The target is a type II toxin-antitoxin system YafQ family toxin from Acetomicrobium.

Target sequence: MLDIRYSSQFKKDIRRLKRQGKDLEKLREAILLLAEGVALPAHYLDHSLRGQWNKYREIHIENDWILIYRKTEKELSFSFNRFTFRTF

Starting nanobody, numbered sequentially along the chain: QVQLVESGGGLVQPGGSLRLSCAASGFSISLATMGWYRQAPGKQRELVARFDFIDDADYADSVKGRFTISGDNAKNTVYLQMNSLKPEDTAVYYCNAIRLVRGSSGEKETYWGQGTQVTVSS

In silico complex, binder last:
Amino acid sequence: MLDIRYSSQFKKDIRRLKRQGKDLEKLREAILLLAEGVALPAHYLDHSLRGQWNKYREIHIENDWILIYRKTEKELSFSFNRFTFRTF
Amino acid sequence: QVQLVESGGGLVQPGGSLRLSCAASGFSISLATMGWYRQAPGKQRELVARFDFIDDADYADSVKGRFTISGDNAKNTVYLQMNSLKPEDTAVYYCNAIRLVRGSSGEKETYWGQGTQVTVSS
């Protein structure tokens, strides 16, 4: 059984996402698919990060909502959520 | 097969403490919504405490500040630490799990333990 880990930053992200009214069920579904080890549906756009982060992967929960994770044979860890659509 | 086994109930004086345990098998608690419910004679079963892998713990108003839900992923066990116990806390306490069924379109399965009696009396 995989050792599932949620970083402190990931937990902070969850609180923020709840305040923003995001549908956390989408995140739950993605996490469960990753934990099961089955091929993800194509719409998640699952791929490796580049450069120094190449041991990490990202999936798109929504177009502007990205989940960053790392998976080994024995561990699945969730690091943080990132948003690509921010305006200032 | 999914099983939930509660333990740790008993008779305790008002003001005392108990720790309930719920040992889970057949699934990982780190991927489920875990909770404690209670039912006193003649009353409906009510939520006491709940958390899951992406949410903070949620407590009934009547137990806030006195009860704490927690998990030990390595032992696949959920706990309910009950402090400052009152006679009105007397009930059968049930462990509950809700998990997403693999291969289903968002279908969830709900599981209950058999319960453990907590009695708060002089």

All structures and outcomes here come from computed predictions, with no affinity ever measured.

## Variant 1: CDR2 and CDR3

The binder's F53 packs against target Y6, R28 and I31, its L100 lies on target E29 and L32, and its K108 has no stable partner. What follows from F to L at position 53, L to V at position 100 and K to S at position 108?

Result: The variant scores below the starting design, which remains the baseline. No reliable pose emerges. Shrinking two hydrophobic side chains may leave gaps, but the mutations cannot be judged separately.

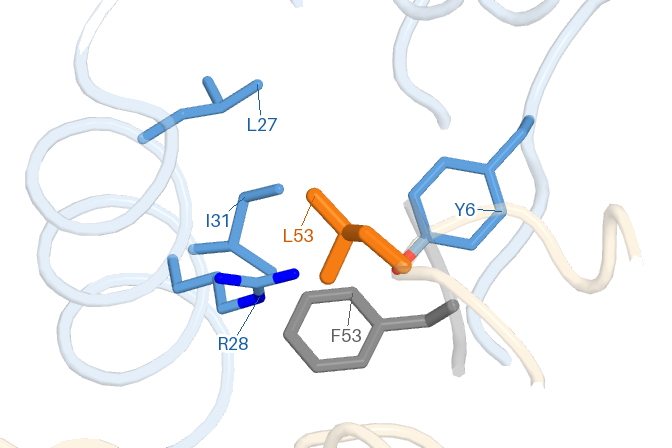
F to L at position 53 near target Y6, L27, R28 and I31, with the old side chain gray, the new one orange and target residues blue. Only one of the repeated predictions is pictured each time, with dashes for its possible hydrogen bonds; the text counts only contacts that most of the models share.

## Variant 2: position 106

G106, in the binder's CDR3, makes no lasting contact. What does G to R at position 106 do?

Result: The prediction is essentially level, and the baseline stays. The arginine forms salt bridges with target D23 and E29, but exposed charges must shed water to pair, which may cancel the gain.

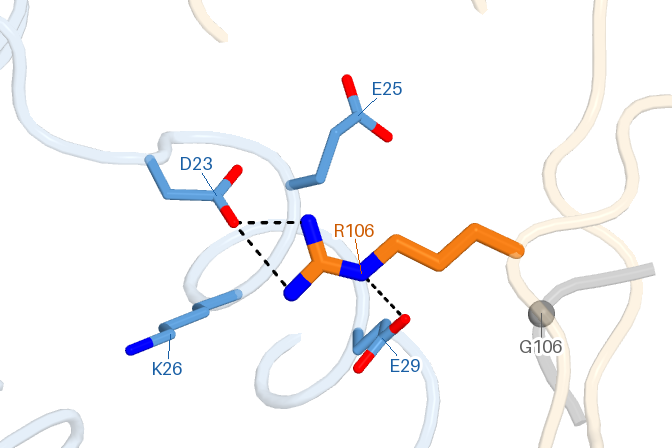
G to R at position 106, with target D23, E25, K26 and E29.

## Variant 3: position 100

The binder's L100 rests on target E29 and L32. Does L to I at position 100 matter?

Result: The modelled interface holds about steady, so leucine stays. Isoleucine keeps target L32 and exchanges E29 for R28, suggesting that either hydrophobic shape fits.

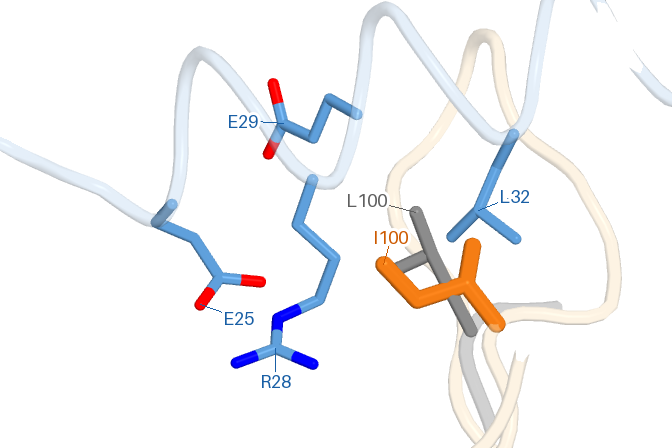
L to I at position 100 beside target E25, R28, E29 and L32.

## Variant 4: position 33

T33, in the binder's CDR1, only grazes target R28. How does T to D at position 33 fare?

Result: It comes out ahead in the prediction and becomes the baseline. D33 forms a salt bridge with target R28, while binder D52 switches from that arginine to target K18. Binder L31 also gains a backbone hydrogen bond to R28. A well-placed negative charge probably helps anchor CDR1.

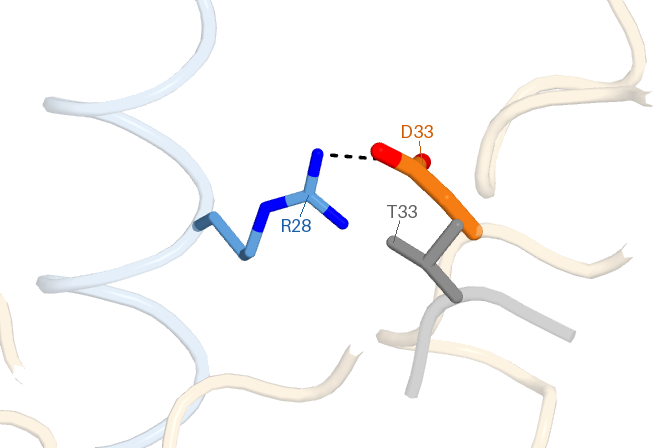
T to D at position 33, with target R28.

## Variant 5: positions 54, 55 and 104

Binder I54 packs on target I14 and R15, D55 pairs with target K11, and S104 brushes target L33. What about I to F at position 54, D to T at position 55 and S to D at position 104?

Result: The predicted effect is negative, and the baseline stands. F54 lies against target Y6 and I31 instead, T55 takes over I14 and R15, and D104 adds no contact. The K11 salt bridge and binder L31's hydrogen bond disappear, so the rearrangement may cost more than it supplies.

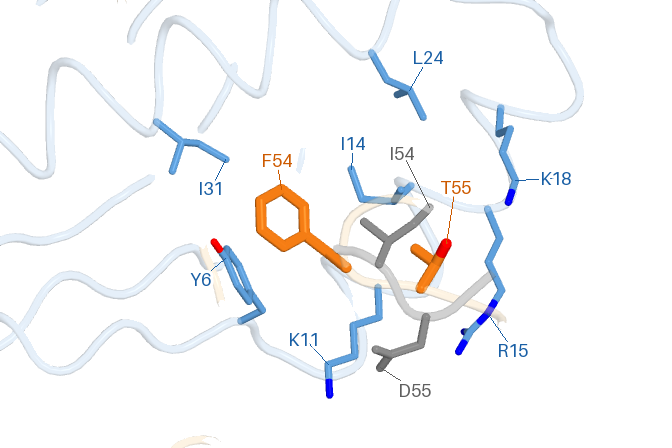
I to F at position 54 and D to T at position 55, among target Y6, K11, I14, R15, K18, L24 and I31.

## Variant 6: positions 30, 31 and 103

Binder S30 touches target I4, and L31 packs on target I4, I31 and L32. The backbones of binder S30, L31 and G103 hydrogen-bond to target Y6, R28 and E36, respectively. What happens with S to L at position 30, L to Q at position 31 and G to N at position 103?

Result: The variant scores far below the baseline and is dropped. It has no dependable pose. Polar glutamine may suit the hydrophobic patch poorly, although any of the three mutations could be responsible.

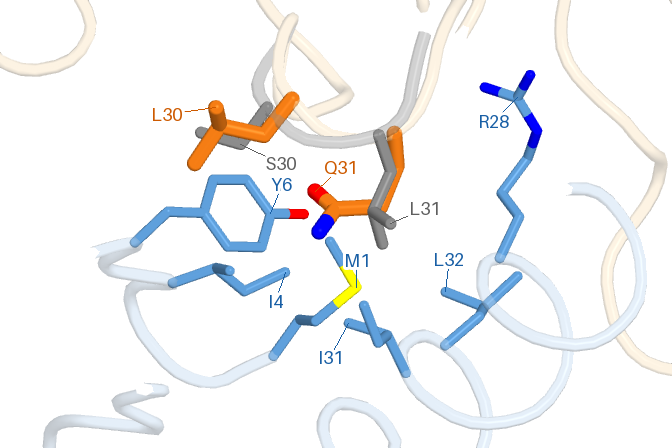
S to L at position 30 and L to Q at position 31, overlaid on the baseline pose by target M1, I4, Y6, R28, I31 and L32.

## Variant 7: position 33

Binder D33 pairs with target R28. What is the effect of D to A at position 33?

Result: The modelled interface deteriorates sharply, so aspartate stays. The binder can no longer be placed with confidence. Alanine offers neither aspartate's charge nor the original threonine's hydroxyl, which suggests that this site needs a polar group, preferably acidic.

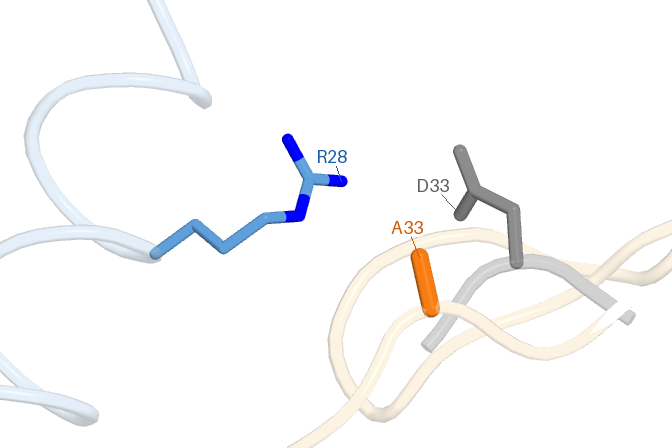
D to A at position 33, with target R28.

## Variant 8: positions 31, 100 and 106

Binder L31 sits on target I4, I31 and L32, L100 covers target R28, E29 and L32, and G106 skims target E29. How do L to I at position 31, L to E at position 100 and G to H at position 106 fare together?

Result: The variant comes out behind in the prediction and is set aside. Binder I31 packs on target R28 and I31, and H106 finds no steady partner. E100 sits near target E25 and E29, making charge repulsion a plausible cause.

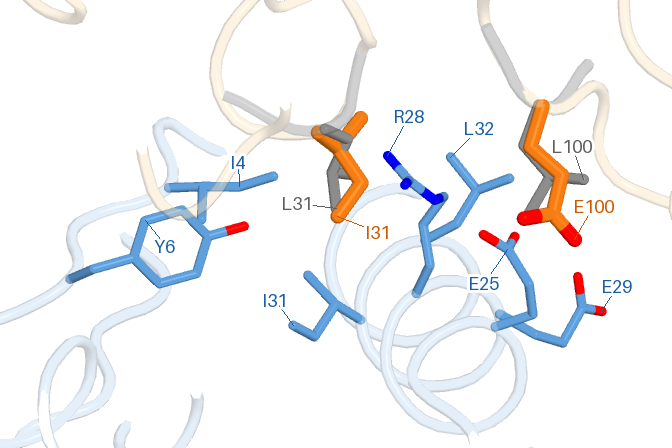
L to I at position 31 and L to E at position 100, with target I4, Y6, E25, R28, E29, I31 and L32.

## Variant 9: positions 31, 102 and 108

Besides its hydrophobic contacts, binder L31 hydrogen-bonds to target R28. Binder R102 grazes target L32 and E36, while K108 pairs with target E25 but lies near R28's like charge. What comes of L to T at position 31, R to K at position 102 and K to D at position 108?

Result: The predicted effect is negative, leaving the baseline unchanged. The pose shifts, with T31 retaining only target L32, K102 lying on target L33 and D108 losing contact. Reduced packing and the missing salt bridge may both contribute.

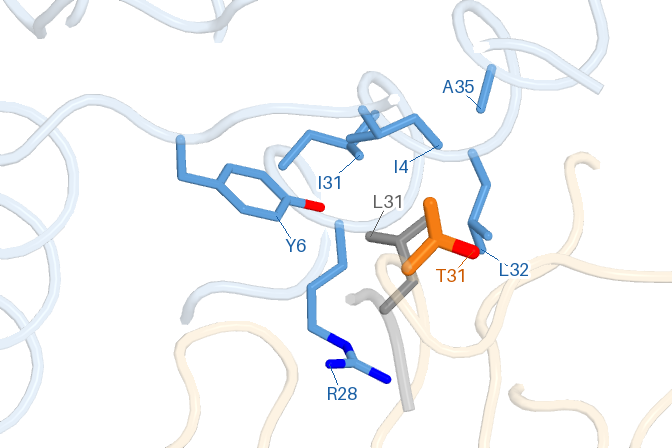
L to T at position 31 near target I4, Y6, R28, I31, L32 and A35.

## Variant 10: position 30

Binder S30 touches target I4 and makes a backbone hydrogen bond to target Y6. What does S to L at position 30 do alone?

Result: It falls far behind in the prediction, and serine stays. No trustworthy pose remains. Leucine may be awkward to fit so near the target's strand, and this mutation could by itself account for variant 6.

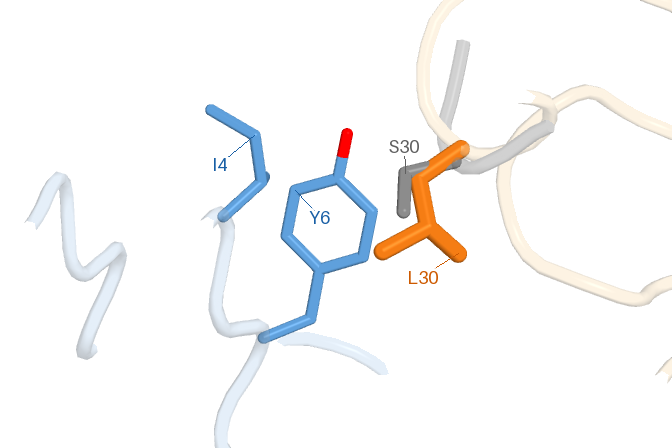
S to L at position 30 beside target I4 and Y6.

## Variant 11: position 102

Binder R102 has only glancing contact with target L32 and E36. What about R to N at position 102?

Result: The modelled interface improves, and N102 joins the baseline. Asparagine hardly reaches target L32, and binder G103 loses its hydrogen bond to target E36, so the contacts do not explain the gain.

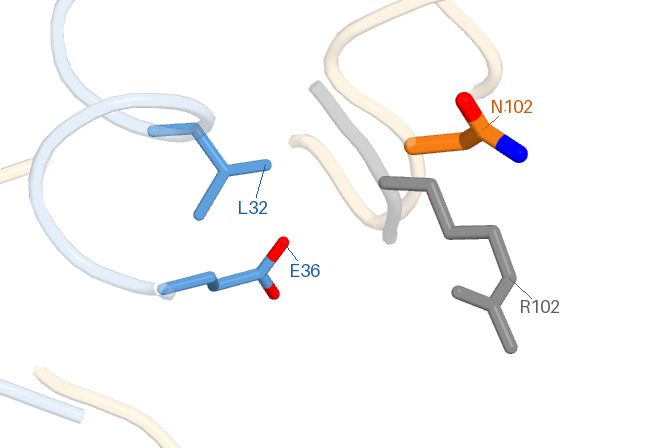
R to N at position 102, with target L32 and E36.

## Variant 12: positions 31, 104 and 106

Binder L31 now packs on target I4, R28, I31 and L32, while S104 and G106 skim target L33 and E29, respectively. What follows from L to I at position 31, S to L at position 104 and G to R at position 106?

Result: The variant scores above the baseline, and all three mutations carry forward. Binder I31 keeps the backbone hydrogen bond and packs on target R28 and I31. L104 settles on target L33, and R106 bridges to target D23 and E29. Broader CDR3 contact may explain the gain, though R106 alone was neutral in an earlier background.

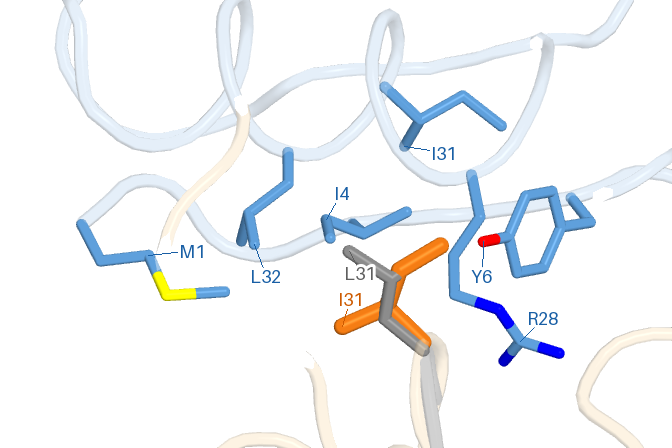
L to I at position 31 among target M1, I4, Y6, R28, I31 and L32.

## Variant 13: position 31

Binder I31 packs on target R28 and I31, and its backbone hydrogen-bonds to R28. How does I to P at position 31 compare?

Result: It comes out behind in the prediction, so isoleucine stays. Proline preserves the hydrogen bond but loses the packing, suggesting that a larger hydrophobic side chain matters here.

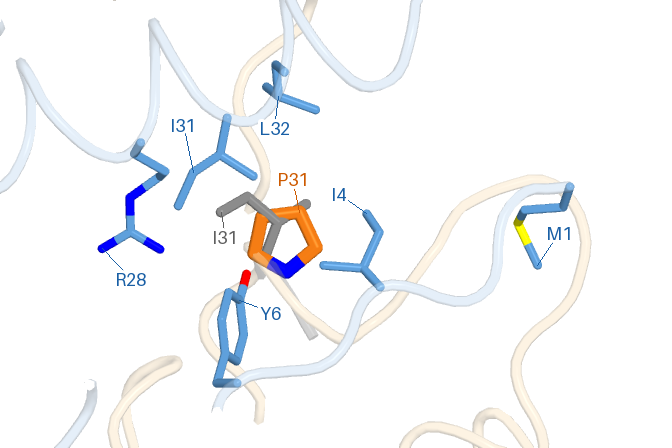
I to P at position 31, with target M1, I4, Y6, R28, I31 and L32.

## Variant 14: position 53

Binder F53 lies against target Y6, L27 and R28. What does F to W at position 53 change?

Result: The prediction is about even, and the baseline keeps phenylalanine. Tryptophan also reaches target I14, L24 and I31, but binder D52 loses its salt bridge to target K18, and I54 loses target R15. The gains and losses may offset each other.

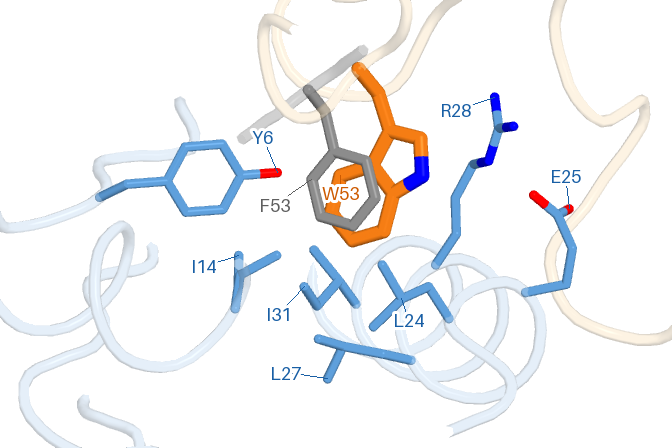
F to W at position 53 amid target Y6, I14, L24, E25, L27, R28 and I31.

## Variant 15: position 53

Binder F53 still packs on target Y6, L27 and R28. What happens with F to E at position 53?

Result: The predicted effect is strongly negative, and the mutation is discarded. No credible pose is found. Although target R28 is nearby, the pocket is largely hydrophobic and probably cannot accommodate a carboxylate in place of a ring.

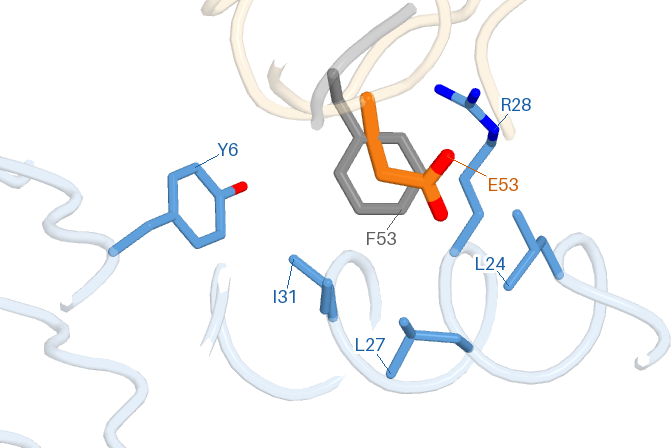
F to E at position 53, with target Y6, L24, L27, R28 and I31.

## Variant 16: positions 30, 102 and 105

Binder S30 hydrogen-bonds through its backbone to target Y6, N102 grazes target L32 and E36, and S105 grazes target E29. What about S to Y at position 30, N to I at position 102 and S to R at position 105?

Result: The variant scores far below the baseline, which stands. Y30 keeps the hydrogen bond and touches target I4, I102 packs on target L32, E36 and V38, and R105 has no stable partner. Binder I31 loses both its packing and its hydrogen bond, perhaps because bulk at position 30 displaces it.

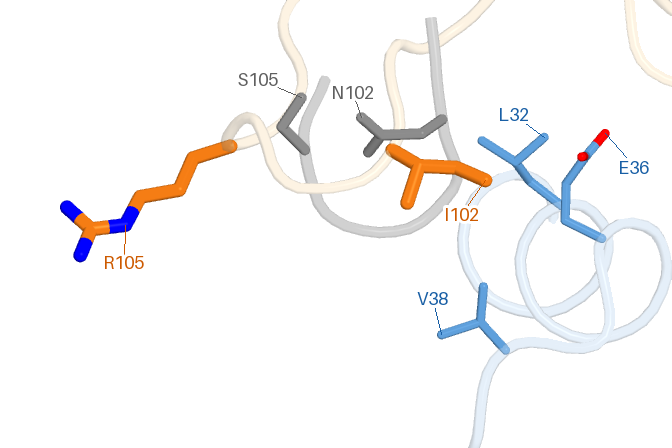
N to I at position 102 and S to R at position 105, near target L32, E36 and V38.

## Variant 17: position 103

Binder G103 lightly touches target E29, L32, L33 and E36. How does G to Q at position 103 fare?

Result: The modelled interface deteriorates, and glycine stays. Glutamine packs on target E29, L32 and L33 and hydrogen-bonds to E36, so the contacts do not account for the loss. The loop may need glycine's backbone freedom.

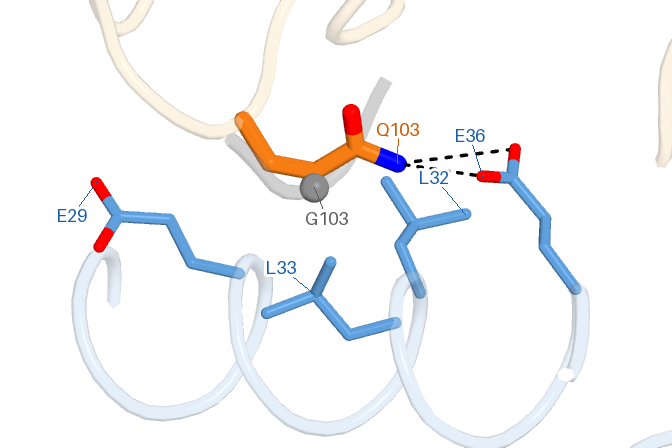
Q in place of G at position 103, with target E29, L32, L33 and E36.

## Variant 18: positions 28, 53 and 54

Binder S28 just reaches target M1, F53 rests on target Y6, L27 and R28, and I54 contacts target I14, R15 and L24. What comes of S to W at position 28, F to W at position 53 and I to T at position 54?

Result: The variant comes out ahead in the prediction and becomes the baseline. W28 covers target M1, I4, L32 and A35 and hydrogen-bonds to the backbone of target L2. W53 adds target L24 and I31, while T54 packs on target I14 and hydrogen-bonds to K18. Since W53 alone was neutral, the gain probably involves W28, T54 or the combination.

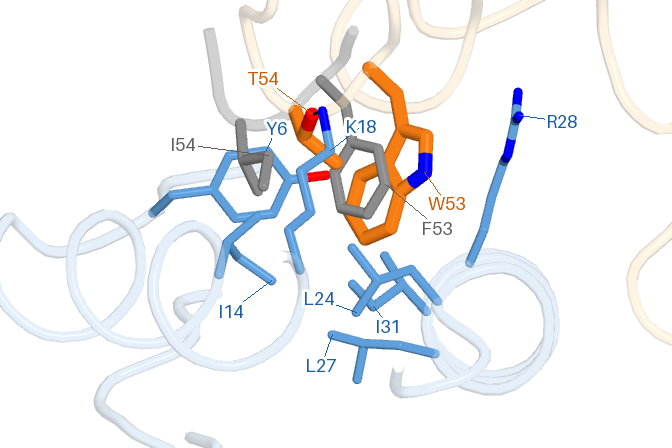
F to W at position 53 and I to T at position 54, among target Y6, I14, K18, L24, L27, R28 and I31.

## What the target wants

Variant 18 is the best design overall, with a confidently modelled interface that scores far above the start.

Its sequence: QVQLVESGGGLVQPGGSLRLSCAASGFWISIADMGWYRQAPGKQRELVARFDWTDDADYADSVKGRFTISGDNAKNTVYLQMNSLKPEDTAVYYCNAIRLVNGLSREKETYWGQGTQVTVSS

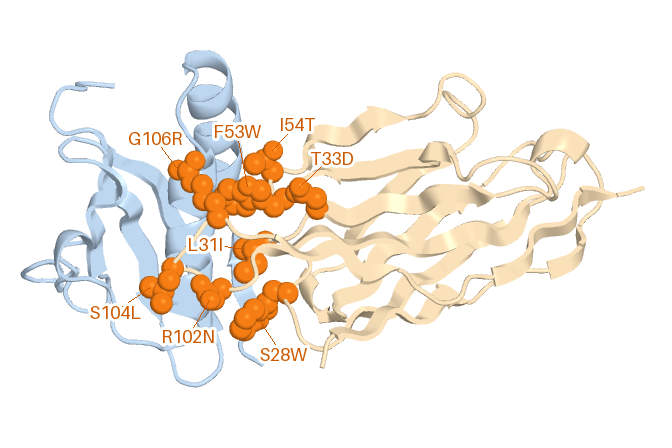
The whole final complex, with the target pale blue, the binder pale orange and side chains that differ from the start as orange spheres.

The predictions favor a binder built around target R28 and the hydrophobic surface beside it. The clearest preferences are aspartate at binder position 33 to pair with R28, an aromatic ring at 53 against target Y6 and L27, and leucine or isoleucine at 31 and 100 around target I31 and L32. Serine at 30 and glycine at 103 contribute backbone hydrogen bonds, and asparagine is preferred to arginine at 102.

At the edges, the best model places binder W28 over target M1 and I4, T54 and D56 by target K18, and L104 on target L33. Binder R106 and K108 face the acidic patch of target D23, E25 and E29. None of these has been shown to help on its own.

The predictions argue against bulk at binder positions 30 and 103, proline at 31, alanine at 33, and an acid at 53 or, less certainly, at 100. Extra contacts alone do not guarantee a better predicted interface.